Antibody recognition of a bacterial RNA-binding protein

The site on this bacterial RNA-binding protein poses a problem of mixed chemistry. On a largely helical surface, oily methionines lie among charged lysines and glutamates, beside a glycine- and proline-containing turn with few side chains to grip. An antibody Fv must cover the nonpolar parts while compensating any polar groups it takes out of water. All structures and outcomes described here were computed, not measured.

Target sequence: MSKRENDSISIEDLMQLFIKENNLTKGMQKIKIEETWSKMMGPGVATHTSAVKLQNKTLLIHLTSSVLREELSYGKEKIIKMMNEEIGEEIITKLMLV

Starting Fv: VH: QVQLVESGPGLVQPSQSLSITCTVSGFSRTNYLAHWVRQSPGKGLEWLGVIYAWGGKDYNAAFISRLSITKDNSKSQVFFKMNSLQPNDTAVYYCDRRLVRNEYSDYWGQGTLVTVSA VL: DVLMTQSPLSLPVSLGDQASISCRSSQTLVDSNGIYYLEWYLQKPGQSPKLLIYKVSNRAYGVPDRFSGSGSGTDFTLKISRVEAEDLGVYYCFQSLTSQHTFGGGTKLEIK

Folding the sequences together gives this model.
Amino acid sequence: MSKRENDSISIEDLMQLFIKENNLTKGMQKIKIEETWSKMMGPGVATHTSAVKLQNKTLLIHLTSSVLREELSYGKEKIIKMMNEEIGEEIITKLMLV
Amino acid sequence: QVQLVESGPGLVQPSQSLSITCTVSGFSRTNYLAHWVRQSPGKGLEWLGVIYAWGGKDYNAAFISRLSITKDNSKSQVFFKMNSLQPNDTAVYYCDRRLVRNEYSDYWGQGTLVTVSA
Amino acid sequence: DVLMTQSPLSLPVSLGDQASISCRSSQTLVDSNGIYYLEWYLQKPGQSPKLLIYKVSNRAYGVPDRFSGSGSGTDFTLKISRVEAEDLGVYYCFQSLTSQHTFGGGTKLEIK
Repeated sequence: MSKRENDSISIEDLMQLFIKENNLTKGMQKIKIEETWSKMMGPGVATHTSAVKLQNKTLLIHLTSSVLREELSYGKEKIIKMMNEEIGEEIITKLMLV
Repeated sequence: QVQLVESGPGLVQPSQSLSITCTVSGFSRTNYLAHWVRQSPGKGLEWLGVIYAWGGKDYNAAFISRLSITKDNSKSQVFFKMNSLQPNDTAVYYCDRRLVRNEYSDYWGQGTLVTVSA
Repeated sequence: DVLMTQSPLSLPVSLGDQASISCRSSQTLVDSNGIYYLEWYLQKPGQSPKLLIYKVSNRAYGVPDRFSGSGSGTDFTLKISRVEAEDLGVYYCFQSLTSQHTFGGGTKLEIK
């Protein structure tokens, strides 16, 4: 039986709860992606990685080494597949090395 | 059952090359890293190098000029090659595989003794 | 290279004793995300090494709870609360924070 809750919980409070829960989920996902990147790629790549961002299934990796950026560019599809497999879901469809 | 086996030559003449193959049998994922470690008789563990899941490598600087590590994911094999062996390279050579996700487990082979004749 | 210094080199104990093994690194082993890259391995006589502890304090699969790891910065400790005969062997600490991975020199745990 559904019960209408009295608004001791306001619409504003519900919006804040949704935002808080959504931010926790995104934060946990970001940490998992960054850890997976570091473990898969090793310290040599990790120390040259200055940013890891995921937006709209595009993984954006900022690399401070142009030689490393070129080396990894030949294996983008393999990296996407490996990352998704370790994360356990297909959250990445495109990899950008910048 | 996952099994890891190193196979190598046993006896090597001075100045020759050493090749060891580390093969995994059973179910195996392609997302793994592999370390190579050796142990001279009566001595401690010496890290030689690693190949990461993506195919990149890090080598012990003392061996980088004569060491090559590669892998073939389709055959679940990792290859170790070291050139210009001398008698002080006599050791048991190990491969150790770690899955990227399962960092709380490792898998070592039994090791293979390589003797470089004097 | 990161130097990993273990002490003592040899640790004779009686069965049932607590044992404590020290590992000191020449630099901190933590990354920018707060993750430590410090592991402990045990090599029993005639066997291959096996992972015992990862990330300073996490027991590997199948490792009894009498093993505990602790430490931070450059100072790390492995403790065995009650030594059993199966614990005999050589203990190694290992760092993988840098591209030059390094083992400590080893600590031999042996019965008096």

The prefixes H: and L: mark the antibody's heavy and light chains, each numbered sequentially, and unprefixed residues belong to the target. At the start, H:Tyr52 and H:Trp54 of CDR-H2 lay around Met41, while H:Arg29 and H:Asn31 engaged Glu85 and Glu86. H:Glu103 paired with Lys39, and L:Lys55 with Glu35.

For the first mutant, H:Leu33Gln + H:Ala53Pro, the computed result was tighter binding. In CDR-H1, leucine had only grazed Lys39, whereas the glutamine amide hydrogen-bonded to its backbone. In CDR-H2, proline filled out alanine's marginal contact with Met40 and Met82, as suits a nonpolar ring beside methionines. The pose shifted, bringing H:Val100 against Thr36. Both edits were kept.

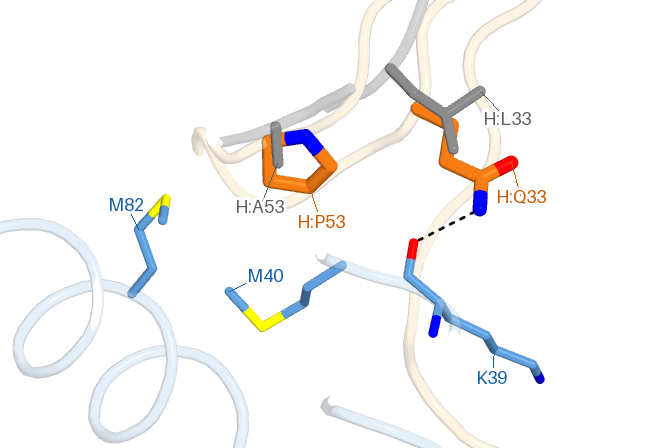
H:Leu33Gln and H:Ala53Pro beside Lys39, Met40 and Met82, with old side chains gray, new ones orange and target residues blue. Each close-up shows one of several predicted models, with close polar atoms joined by dashes; the text counts only contacts that most of the models share.

It seemed from the prediction that H:Arg29Glu + H:Tyr52Arg + H:Val100Thr + L:Leu97Ile left affinity far lower. No reliable pose emerged, and the mutant was dropped. Glutamate at H:29 might repel Glu86, the former salt-bridge partner, while arginine and threonine brought polar groups to packing positions. The blame could not be divided.

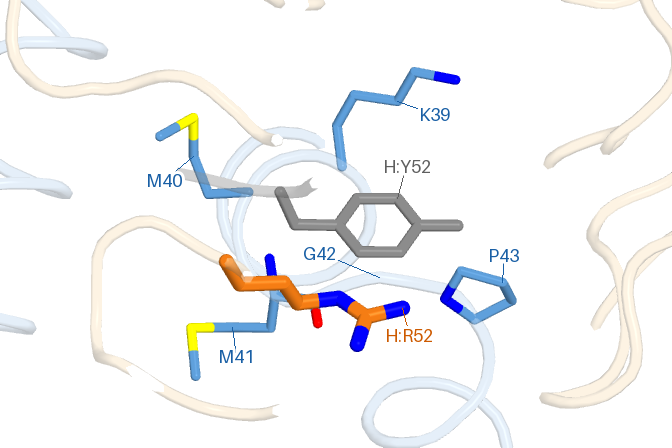
H:Tyr52Arg with target residues Lys39 through Pro43.

For H:Pro53Ala + H:Lys57Thr, the predicted verdict was worse, and neither edit was retained. Alanine hardly reached Met40 and Met82, H:Gln33 lost its backbone hydrogen bond, and H:Val100 left Thr36 and Met40. Since neither residue at H:57 made steady contact, proline probably helped seat the neighboring loops, though it was never tested alone.

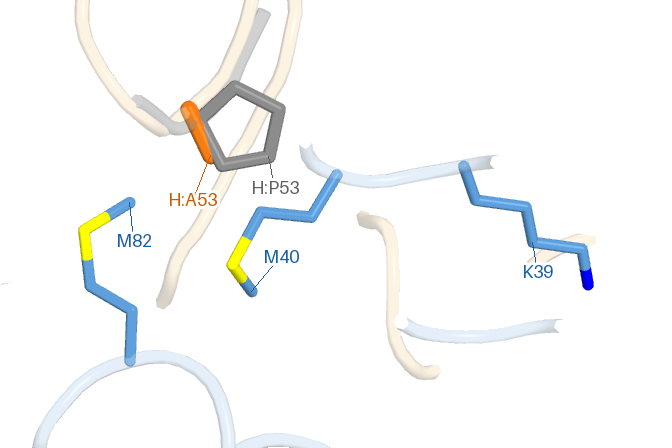
H:Pro53Ala near Lys39, Met40 and Met82.

Predicted affinity following H:Glu103Asp + L:Ser32Lys increased relative to the best design so far, and both edits were adopted. Serine in CDR-L1 had lacked a steady partner, but the longer lysine reached the backbone of Thr49 with a hydrogen bond. This plausibly explained the gain, since H:103 by now made no lasting contact as either acid. H:Val100 slipped off Met40.

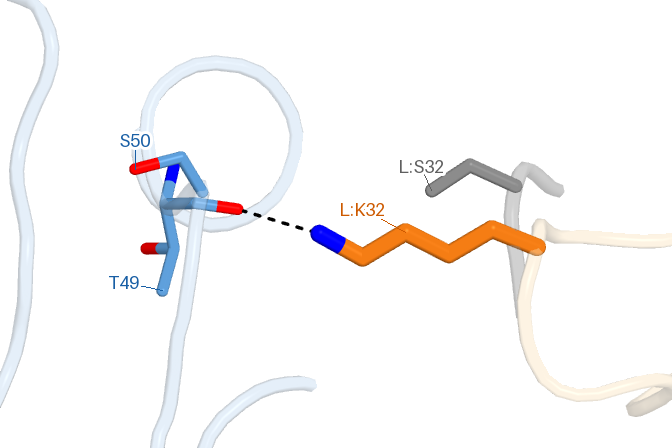
L:Ser32Lys beside Thr49 and Ser50.

In terms of modelled binding, H:Val100Ile + L:Asn33Leu + L:Tyr37Lys + L:Leu97Val was an improvement and became the best design so far. Isoleucine in CDR-H3, larger by a methylene, added Thr36 and Met40 to valine's contacts with Lys39 and Glu86. L:Leu33 traded a hydrogen bond to Glu34 for nonpolar packing on Val52. L:Lys37 hydrogen-bonded to Ser38, which tyrosine had only brushed, and L:Asp31 did likewise. L:Lys32 moved to the backbone of Thr47, H:Tyr104 lost a hydrogen bond to Glu35, and L:97 stayed peripheral. No single edit could be credited.

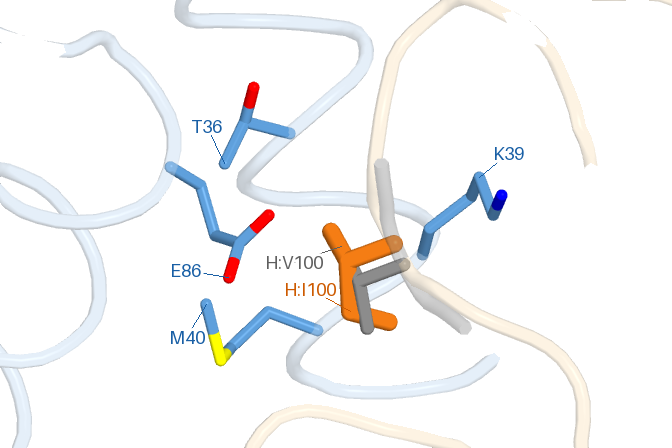
H:Val100Ile among Thr36, Lys39, Met40 and Glu86.

With H:Asn31Arg + H:Tyr52Phe + H:Trp54Phe + L:Lys37Trp swapped in, the Fv was predicted to be a weaker binder, so these edits were discarded. H:Phe52 preserved tyrosine's packing, and H:Arg31 formed a salt bridge with Glu85. However, H:Phe54, lacking the indole NH, lost the hydrogen bond to the Met41 backbone and moved from Val45 and Leu72 toward Lys78, Ile79 and Met82. L:Trp37 packed against Ser38, but the light chain's hydrogen bonds to that serine vanished. The new contacts apparently did not repay these losses.

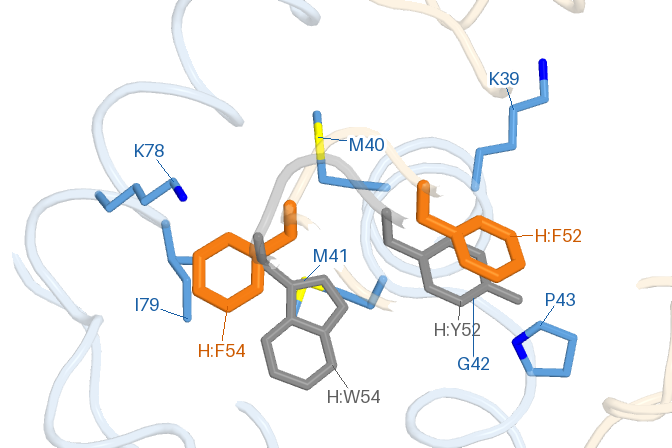
H:Trp54Phe and H:Tyr52Phe with Lys39 through Pro43, Lys78 and Ile79.

The calculation for H:Asn102Ala + L:Ser96Gly gave essentially unaltered binding, and the pair was not taken up. Asparagine had only skimmed Lys32 and serine Pro43, so trimming these CDR3 side chains presumably removed little.

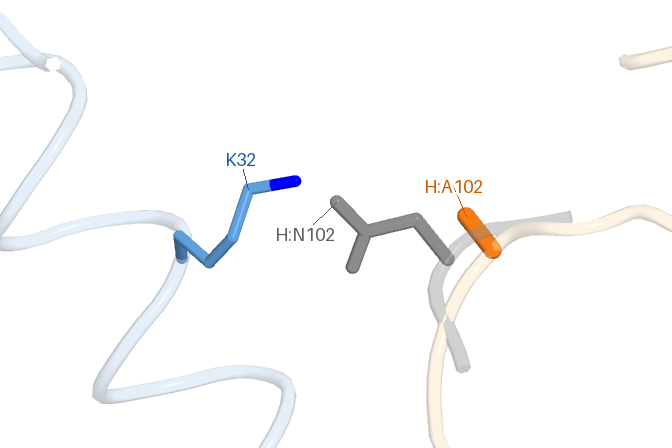
H:Asn102Ala with the target's Lys32.

L:Ser96Leu + L:Ser99Gln appeared to leave predicted affinity about where it was. Leucine remained as marginal to Pro43 as serine had been. Glutamine settled more fully against Pro43 and Gly44, yet this extra CDR-L3 contact brought no evident benefit. Both serines stayed.

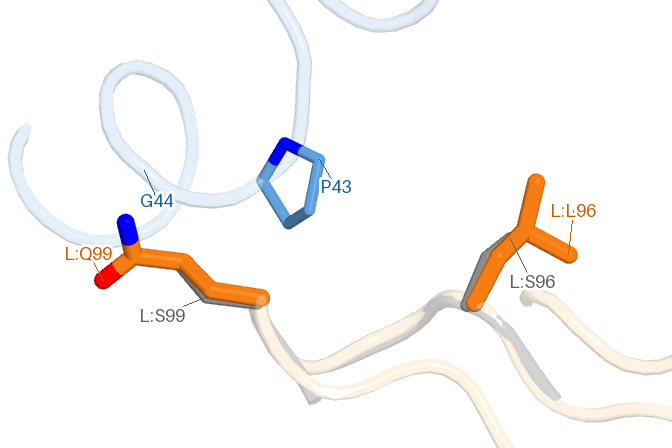
L:Ser99Gln and L:Ser96Leu near Pro43 and Gly44.

The computed call on H:Trp54Arg + H:Tyr104Asp was far worse, with no dependable pose, and the mutant was rejected. Tryptophan had lain against Met41, Val45, Glu71 and Leu72, a mostly nonpolar setting that would probably accommodate arginine poorly. Aspartate also removed the ring that had rested on Lys39, so either edit could have been responsible.

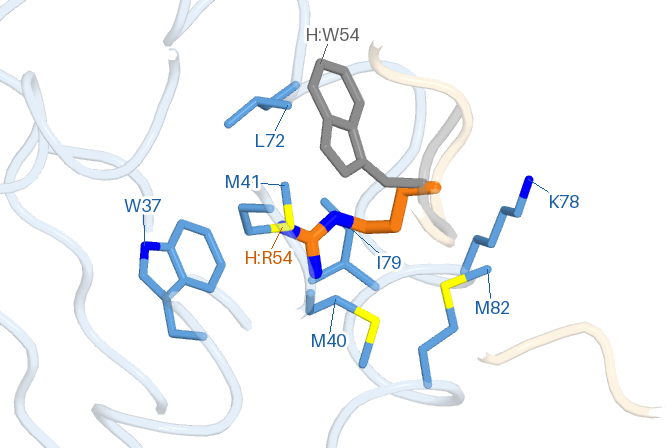
H:Trp54Arg, overlaid on the earlier design's pose, among Trp37, Met40, Met41, Leu72, Lys78, Ile79 and Met82.

Against the best design so far, predicted affinity fell sharply following H:Tyr52Ile + L:Leu33Tyr, and neither edit was kept. The complex could not be modelled with confidence. Branched isoleucine may have been unable to imitate a flat ring lying across Met41, Gly42 and Pro43, and tyrosine may have crowded leucine's place on Val52.

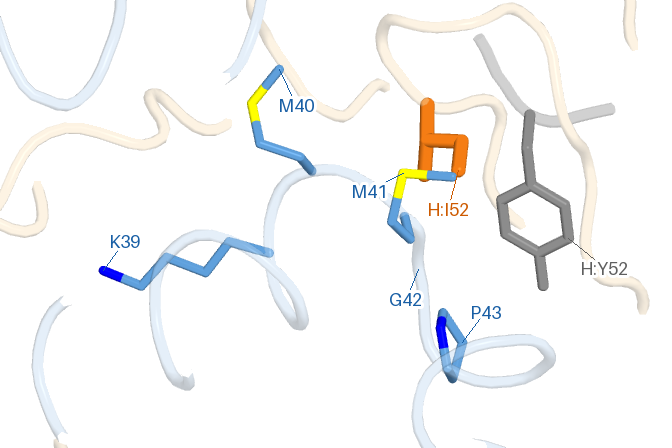
H:Tyr52Ile with Met41, Gly42, Pro43 and their neighbors.

For predicted binding, H:Tyr52Glu + L:Leu97Val's successor edit L:Val97Ala was a large step backward and was set aside. Again the pose was uncertain. Valine had scarcely met Pro43 and Thr47, making the likelier cause the exchange of an aromatic face for a carboxylate over an uncharged turn.

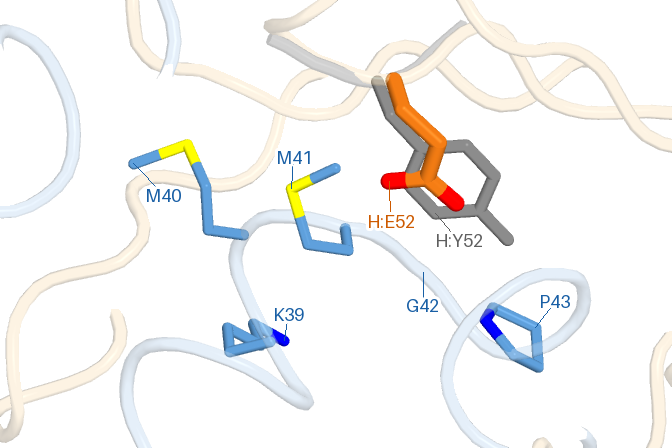
H:Tyr52Glu with the stretch from Lys39 to Pro43.

Swapping in H:Arg98His + H:Asn102Ser + L:Asp31Asn + L:Ser99Thr gave a stronger binder by prediction, and all were carried forward. L:Asn31 kept aspartate's hydrogen bond to Ser38 without its charge, possibly lowering the cost of shedding water. L:Thr99 packed on Pro43, which serine had merely grazed. H:98 made no steady contact before or after, and H:102 remained marginal. These modest changes explained the gain only in part.

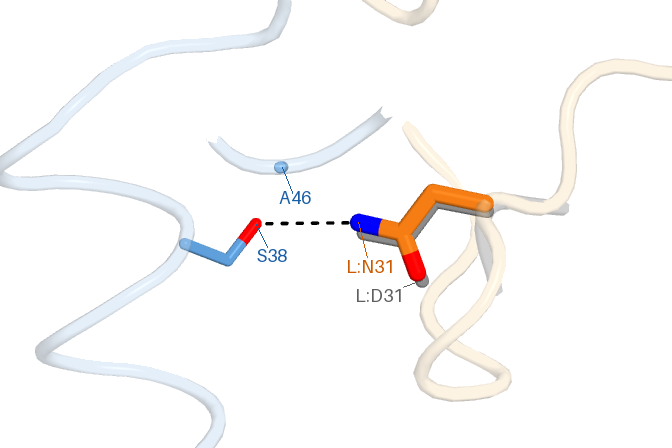
L:Asp31Asn beside Ser38 and Ala46.

H:Tyr52Met + H:Trp54Ile was computed to bind far more weakly and was abandoned. Methionine held only Gly42 of tyrosine's footprint. Isoleucine stayed on Met41 but lost the backbone hydrogen bond and exchanged Val45 and Leu72 for Lys78 and Ile79. Hydrophobicity alone seemed no substitute for the shapes of the rings.

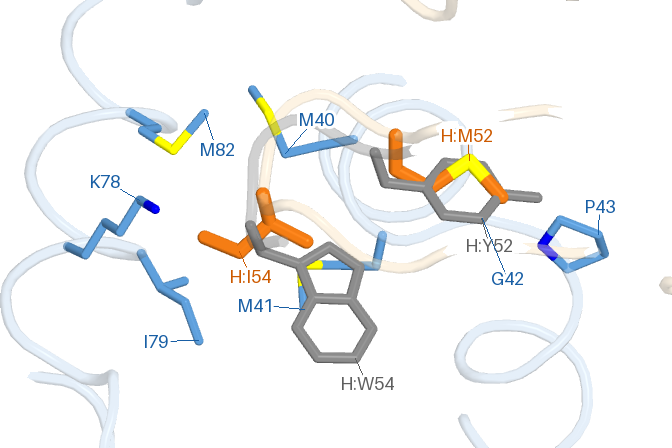
H:Trp54Ile and H:Tyr52Met with Met40 through Pro43, Lys78, Ile79 and Met82.

It seemed that H:Ile100Tyr + L:Ser96Met left modelled affinity lower, so the best design so far stood. H:Tyr100 retained Lys39 and Glu86 and made a backbone hydrogen bond to Lys39, but lost Thr36 and Met40. With L:96 still marginal, the ring's poorer fit was the likelier cause.

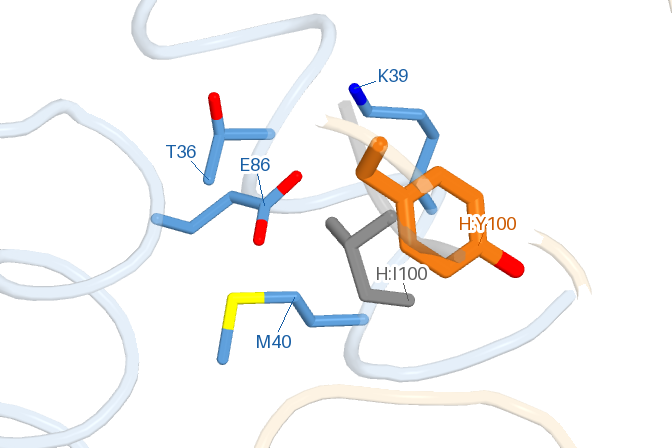
H:Ile100Tyr among Thr36, Lys39, Met40 and Glu86.

For H:Tyr52Met + H:Arg101Lys, the prediction was far worse, and the edits were not kept. Methionine covered Met41 and Gly42 but missed Pro43, and H:Ile100 lost Thr36. Lysine only brushed Glu86, as arginine had. Because H:Trp54 was unchanged here, the result pointed more directly to the missing H:52 ring.

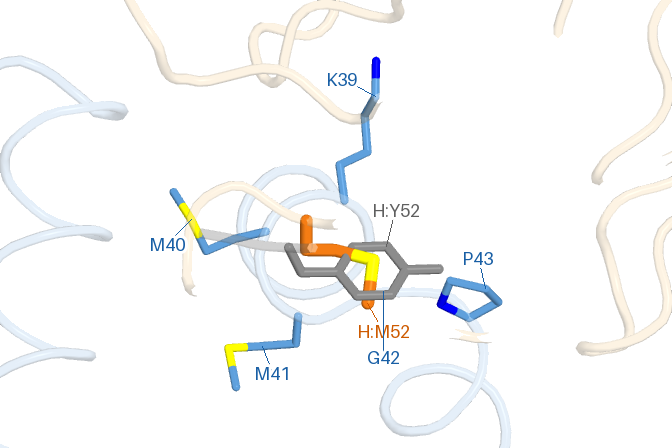
H:Tyr52Met beside Met41, Gly42, Pro43 and the preceding residues.

Computed affinity decreased greatly following H:Tyr52Thr + H:Ile100His, which gave no trustworthy pose and was also dropped. Threonine was probably too small to span the turn, and the polar imidazole may have suited Thr36 and Met40 less well than isoleucine.

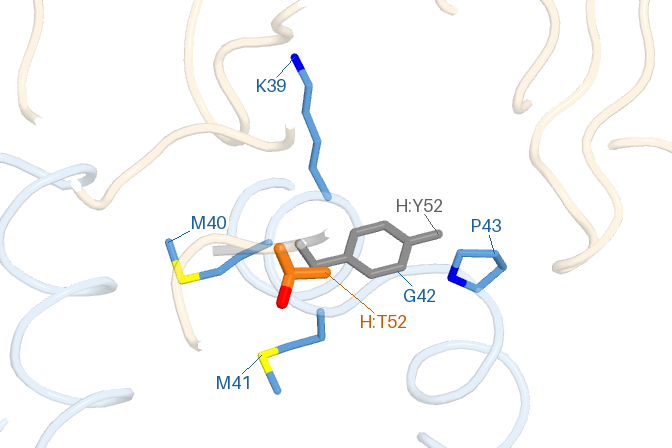
H:Tyr52Thr, superposed on the earlier design's pose, with Lys39 through Pro43.

The best design overall was the one completed by H:Arg98His + H:Asn102Ser + L:Asp31Asn + L:Ser99Thr. It had a confidently modelled interface and was predicted to bind far better than the starting Fv.

Final Fv: VH: QVQLVESGPGLVQPSQSLSITCTVSGFSRTNYQAHWVRQSPGKGLEWLGVIYPWGGKDYNAAFISRLSITKDNSKSQVFFKMNSLQPNDTAVYYCDRHLIRSDYSDYWGQGTLVTVSA VL: DVLMTQSPLSLPVSLGDQASISCRSSQTLVNKLGIYKLEWYLQKPGQSPKLLIYKVSNRAYGVPDRFSGSGSGTDFTLKISRVEAEDLGVYYCFQSVTTQHTFGGGTKLEIK

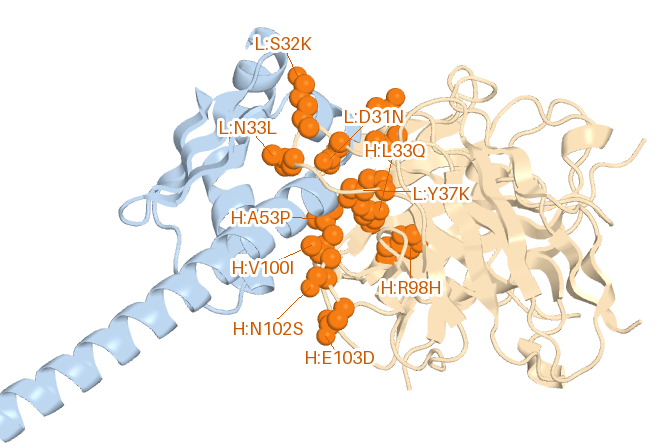
The final complex, with the target pale blue, the Fv pale orange and side chains differing from the start as orange spheres.

The predictions favored an aromatic core in CDR-H2: tyrosine at H:52 across Met41, Gly42 and Pro43, proline at H:53 on Met40, and tryptophan at H:54 to combine packing on Val45 and Leu72 with a hydrogen bond to the Met41 backbone. Beside it, they favored branched, nonpolar isoleucine at H:100 against Thr36 and Met40, and leucine at L:33 on Val52. The polar surroundings suited hydrogen-bonding side chains: H:Gln33 for the Lys39 backbone, H:Asn31 for Glu85 and Glu86, L:Asn31 and L:Lys37 for Ser38, and L:Lys32 for the Thr47 backbone, with L:Lys55 countering Glu35. Because the edits came in groups, these individual preferences remained inferences. The changes to avoid were a nonaromatic residue at H:52, which always accompanied a large predicted loss, any of the tested replacements for H:Trp54, and polar or aromatic side chains at H:100. Varying the marginal position L:96 offered no predicted benefit.